The surface that this binder covers on its target, a DUF1493 family protein from Alteromonadales, is built from several helices and the loops beside them. It mixes acidic side chains with cysteines, aromatic rings, other nonpolar groups and a few basic residues. The binder is an 86-residue miniprotein that meets this surface with two helices and its N-terminal loop.

The target sequence: MESTERLNLFLIECGLDKYVKNDSDLDIKLFHDLDFYGDVAESCIELLRDKYGVDTSYFIFEDYFPDEFPGNTQFQKVLVSLIPFLRKKHVDKSRYKPFTFNKIKCAIASGRLT

The starting binder: MKSLEEVEEEYRLFRILFALQIIIHKIISTKSIIHFLEYDKDNPLAKLFIIIHQKIGEELHNEQERYIKRLEQLIFIRKNYEKFKQ

All structures and outcomes here come from computation, and none has been measured in an experiment. Each design makes a few replacements in the parent, the best binder so far. Replacements always belong to the binder, and target residues are marked as such.

The first design is M1H+R70K+I77Y+K85N. In the parent, M1 rests on target E46, R70 pairs with target E68 and hydrogen-bonds to the backbone of target D35 and Y37, I77 sits against target C14, S43 and C44, and K85 grazes target D50. The design scores far below the parent. No reliable bound arrangement emerges, so there are no new contacts to read. Tyrosine may crowd the isoleucine's site, and lysine may not reproduce arginine's spread of hydrogen bonds.

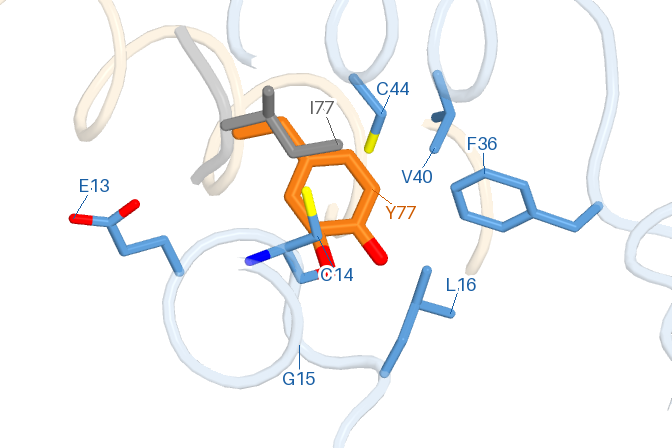
I77Y near target C14, V40 and C44, with the old side chain gray, the new one orange and target residues blue. Dashes in these pictures mark polar contacts in a single prediction; the text follows the consensus of the predictions, so the two can differ.

In K2E+R66E+Y67F+Q73F, the original K2 pairs with target D39, R66 has no regular partner, Y67 lies on target F69 and R87, and Q73 touches target V40 while bonding to the backbone of target C14. Predicted affinity decreases sharply. F67 keeps target F69 and F73 meets target F36 and V40, but K2's salt bridge and Q73's hydrogen bond vanish. Turning two positive charges negative probably suits this acidic surface poorly.

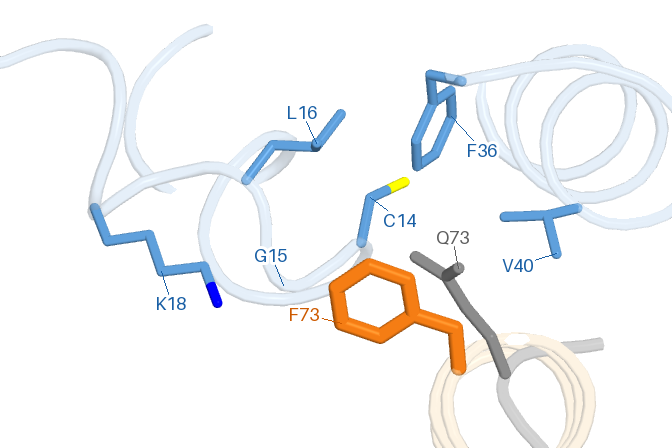
Q73F beside target C14, F36 and V40.

F14W+L74Q changes a ring lying on target K77, V78 and S81 and a leucine against target D39 and V40. It scores about level with the parent, which stays. W14 contacts target F69 and S81, while Q74 keeps the leucine's partners and adds a hydrogen bond to target S43. Lost contacts elsewhere, such as binder F18 with target S81, may offset that addition.

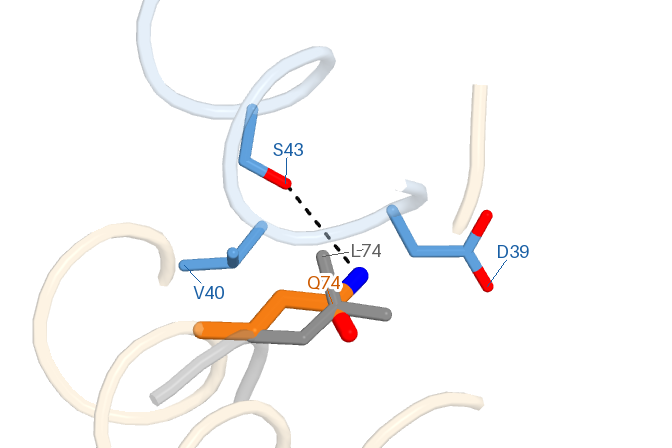
L74Q with target D39, V40 and S43.

Next comes H53Y+K69R+F76I+R78V. H53 and K69 make no lasting contact, F76 covers target E13 and C14, and R78 forms a salt bridge with target E46. The set is predicted to stabilize the complex, and this design becomes the parent. Yet I76 only skims the target, and the other three have no regular partner. Elsewhere, binder M1 gains a backbone hydrogen bond with target E46, and binder E10 pairs with target K77, though it also nears the like-charged target D39. The replaced residues' own contacts do not explain the gain.

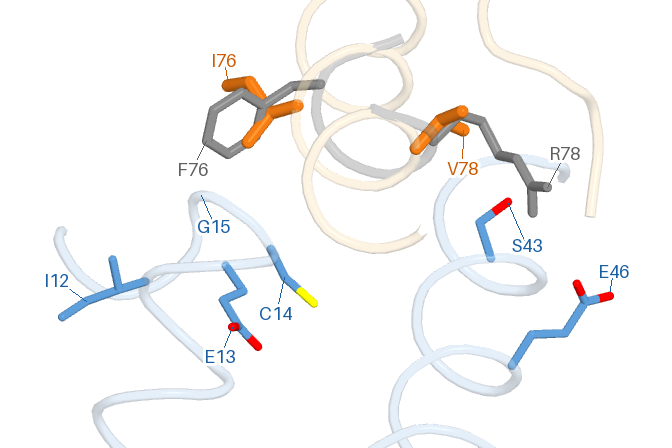
F76I and R78V with target E13, C14, G15 and E46.

In Q21H+Y81F, the old glutamine touches target L82, and the tyrosine lies on target L47 and D50, hydrogen-bonding to the latter. Predicted affinity decreases. Both new residues keep the packing, but phenylalanine has no hydroxyl to offer the aspartate, making that missing bond the likely cause.

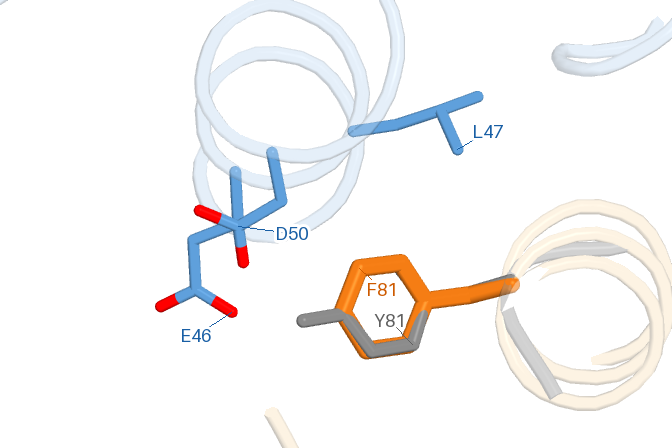
Y81F beside target E46, L47 and D50.

L74Q+F84W revisits the leucine on target D39 and V40 and enlarges the ring on target D50 and K51. The design scores above the parent and takes its place. Q74 again bonds to target S43, and W84 keeps the phenylalanine's partners. Binder R66 and R70 both gain salt bridges to target D35, and binder I77 reaches target L47. An amide plausibly suits this partly polar spot, and tryptophan offers more surface, but neither can take sole credit, especially as L74Q brings no gain alongside F14W.

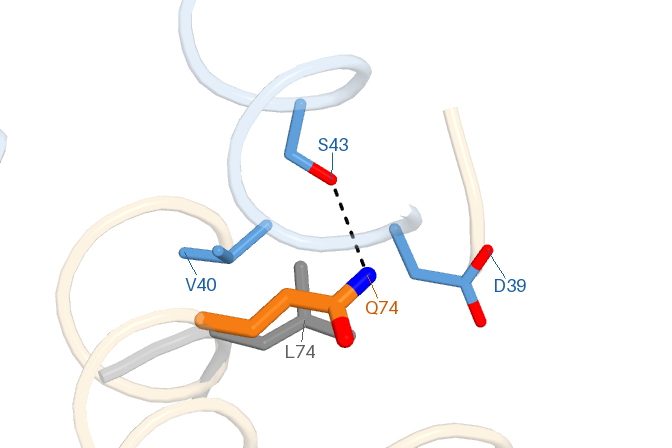
L74Q among target D39, V40 and S43.

R70Q+Y81L alters two well-connected residues. R70 now bridges target D35 and E68 and bonds to target Y37, while Y81 holds target L47 and D50. The pair is predicted to destabilize the complex greatly. Q70 has only target V40 and a bond to the backbone of target D35, and L81 only target L47. Losing charged and polar links to acidic side chains at both sites probably explains the drop.

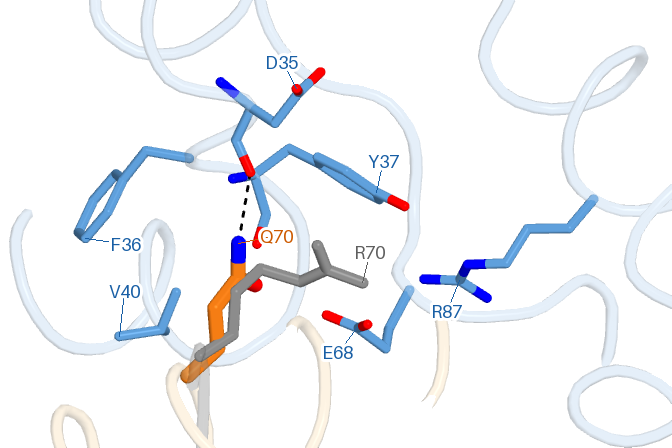
R70Q with target D35, Y37, V40 and E68.

L17M+F18M+L60I+V78L trades nonpolar residues for others. F18 and, faintly, L17 touch target S81, L60 rests on target L82 and P84, and V78 brushes target S43. This design scores below the parent. I60 and L78 preserve their contacts, but neither methionine settles on the target, and binder R70 loses target D35. The first helix may be giving less support.

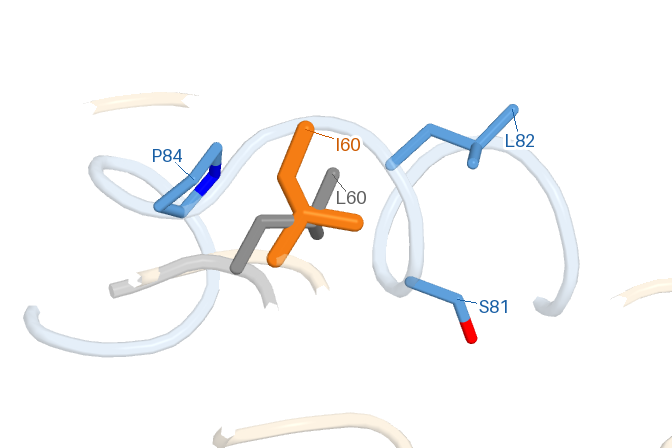
L60I next to target S81, L82 and P84.

With F14W+I52A+E58Q+Q73L, the main contact at stake is Q73, which bonds to the backbone of target C14 and G15 and touches target F36 and V40. F14 now just grazes target S81, and I52 and E58 have no consistent partners. Predicted affinity is essentially unchanged, and the parent stays. L73 lies against target G15 and F36, and W14 against target F69, K77 and S81, so packing may compensate for the lost hydrogen bonds.

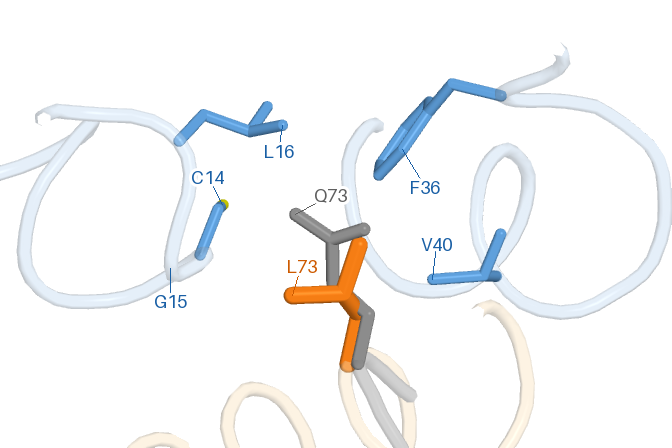
Q73L near target C14, G15 and F36.

E63D+Q73L replaces that same backbone-binding glutamine and shortens a glutamate that hardly reaches target R87. It too scores on a par with the parent and is not kept. L73 again meets target G15 and F36, and D63 stays marginal. Even without W14, the glutamine's hydrogen bonds seem dispensable.

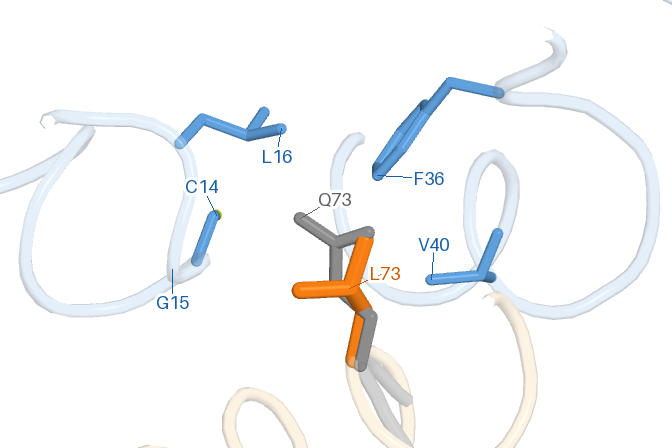
Q73L with target G15, F36 and V40.

In F14E+Q64E+Y67M+Q74M, the original F14 and Q64 skim target S81, Y67 lies on target E68 and F69, and Q74 touches target D39 and V40 and bonds to target S43. Predicted affinity decreases steeply, and the binder cannot be placed with confidence. Added negative charge, a lost ring and a lost hydrogen bond could each contribute.

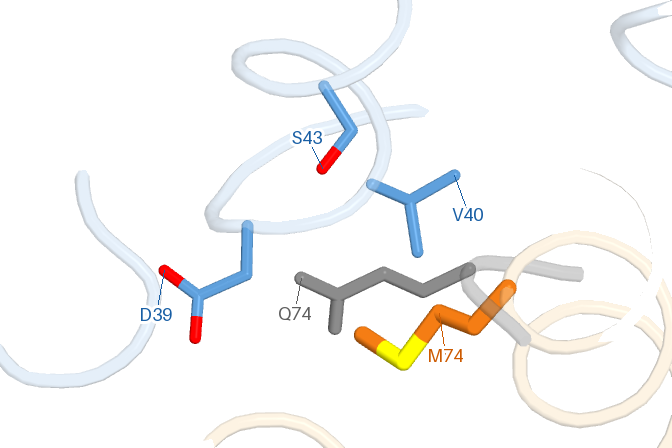
Q74M beside target D39, V40 and S43.

L60F+R66F+R70D+Y81F changes the leucine on target L82 and P84, both arginines paired with target D35, and the tyrosine bonded to target D50. It scores far below the parent, with no dependable model of the complex. A likely contributor is D70, which would put a negative charge near target D35 and E68.

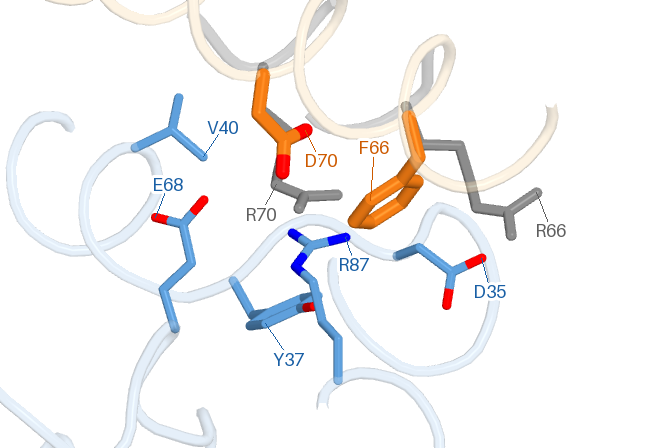
R70D and R66F with target D35, Y37 and E68.

Before E10K+F14H+E63D+Y81V, E10 pairs with target K77 close to target D39, F14 and E63 lightly touch target S81 and R87 respectively, and Y81 holds target L47 and D50. The combination is predicted to destabilize the complex severely. K10 pairs with target D39, H14 and D63 remain peripheral, and V81 keeps only target L47. Losing the tyrosine again looks costly, even though binder K85 picks up target D50.

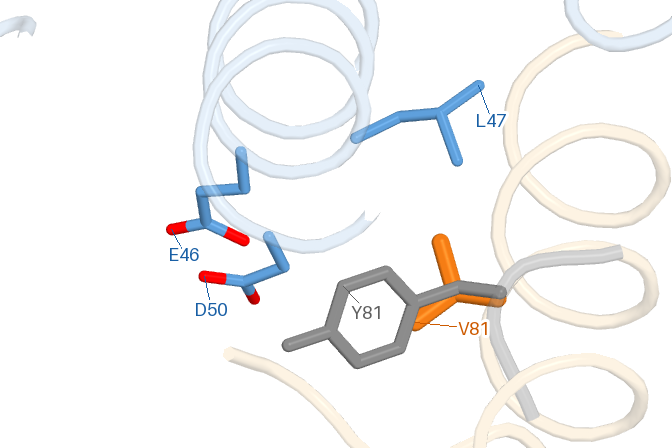
Y81V near target E46, L47 and D50.

M1Y+Y67W+I76T+I77V follows. M1 contacts target S43 and E46, Y67 covers target E68 and F69, I76 skims target E13 to G15, and I77 nestles among target C14, S43, C44 and L47. Predicted affinity decreases. Y1 keeps only the backbone hydrogen bond, W67 lies on target F69 and R87, T76 stays marginal, and V77 falls short of target L47. Both binder arginines also lose target D35, so thinner packing and lost salt bridges may share the blame.

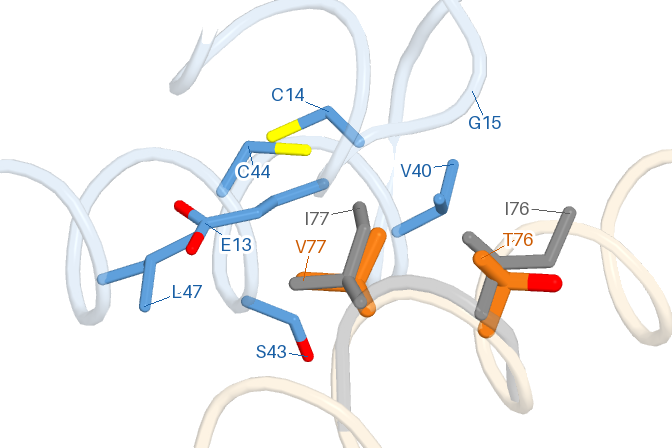
I77V and I76T with target E13, C14, S43, C44 and L47.

Q21H+S29V changes two residues with no persistent contact in this parent. Predicted affinity holds steady, and the parent is retained. H21 touches target L82, and V29 finds no partner. That tolerance of histidine supports Y81F as the cause of the earlier Q21H+Y81F decline.

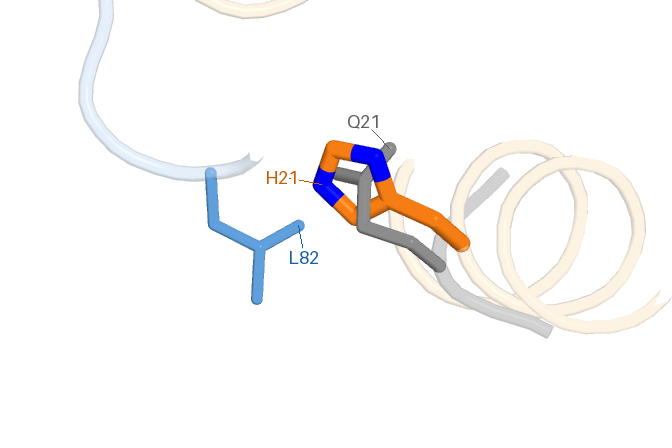
Q21H beside target L82.

L17G+E63D acts on two light contacts, with target S81 and R87 respectively. The design scores below the parent. D63 forms a salt bridge with target R87 and G17 remains marginal, while binder F18 loses target S81 and binder L60 loses target L82. Since E63D is tolerated alongside Q73L, suspicion falls on glycine, whose flexibility tends to weaken helices.

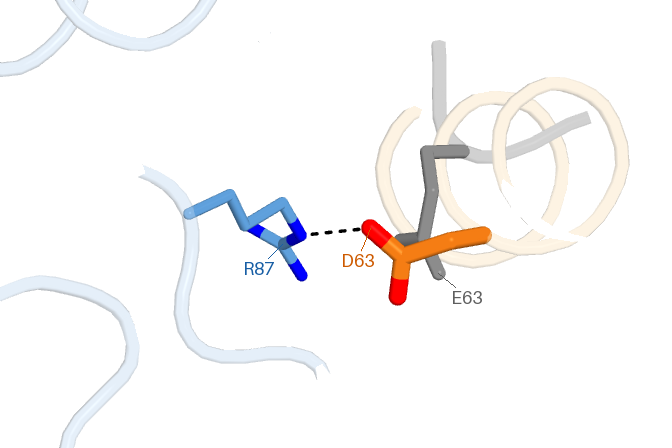
E63D next to target R87.

In L60I+V78R+Y81K+W84F, the old L60 rests on target L82 and P84, V78 brushes target S43, Y81 holds target L47 and D50, and W84 covers target D50 and K51. Predicted affinity decreases greatly. R78 and K81 both pair with target E46, and K81 also with target D50, but it sits near the positive target R49. I60 loses target L82, and F84 loses target D50. The new salt bridges apparently cannot make up for the tyrosine ring and the lost packing.

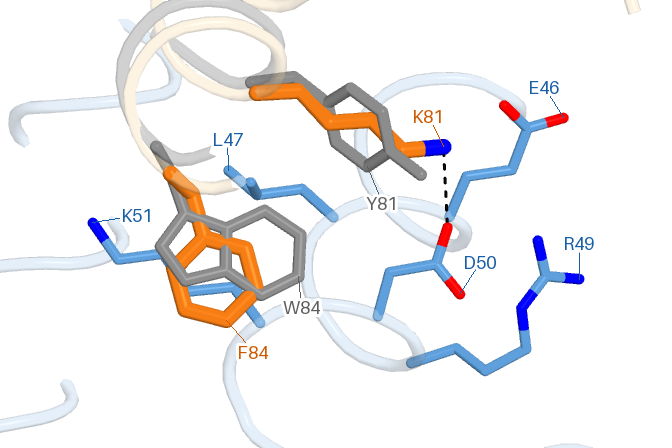
Y81K and W84F with target E46, R49, D50 and K51.

L17M+F18K+Q74L+I77F changes two residues at target S81, the glutamine bonded to target S43, and the isoleucine against target C14 and C44. It scores far below the parent. M17 meets target V78, K18 has no regular partner, and L74 lacks the hydrogen bond. F77 keeps the isoleucine's partners and adds target E13, yet binder R70 loses target D35 and V40, and binder Q73 loses its bond to target G15. The larger ring may displace the helix, though it is not tested alone.

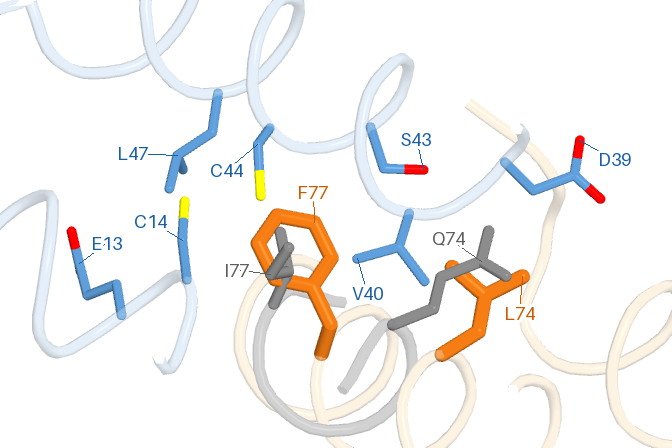
I77F and Q74L with target C14, D39, S43 and C44.

The best design overall is the one produced by L74Q+F84W, which carries H53Y+K69R+L74Q+F76I+R78V+F84W relative to the start. It scores above the starting binder, and its interface is predicted with confidence.

Its sequence: MKSLEEVEEEYRLFRILFALQIIIHKIISTKSIIHFLEYDKDNPLAKLFIIIYQKIGEELHNEQERYIRRLEQQIIIVKNYEKWKQ

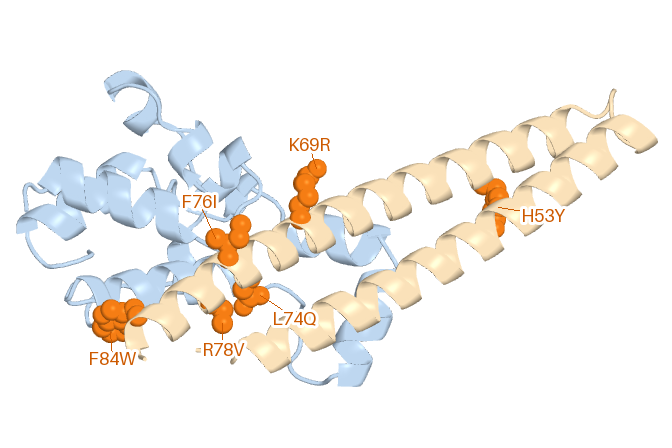
The whole final complex, with the target pale blue, the binder pale orange and side chains that differ from the start as orange spheres.

The predictions favor a binder whose second helix carries most of the interface. They favor arginine at 70, joined by R66, facing the acidic patch of target D35 and E68; isoleucine at 77 against target C14, C44 and L47; and tyrosine at 81, offering a ring to target L47 and a hydroxyl to target D50. Glutamine at 74 and tryptophan at 84 are favored as a pair, and smaller nonpolar residues at 76 and 78 as part of a larger set. Binder position 73 accepts glutamine or leucine, 14 accepts phenylalanine or tryptophan, and 21 accepts histidine.

The predictions argue against adding negative charge toward the acidic surface, giving up binder R70 or Y81, placing an aromatic ring at 77, or putting glycine at 17 in the first helix, although each warning rests on replacements made in groups. On this target, a new salt bridge is not expected to help if it costs the packing and hydrogen bonds already in place.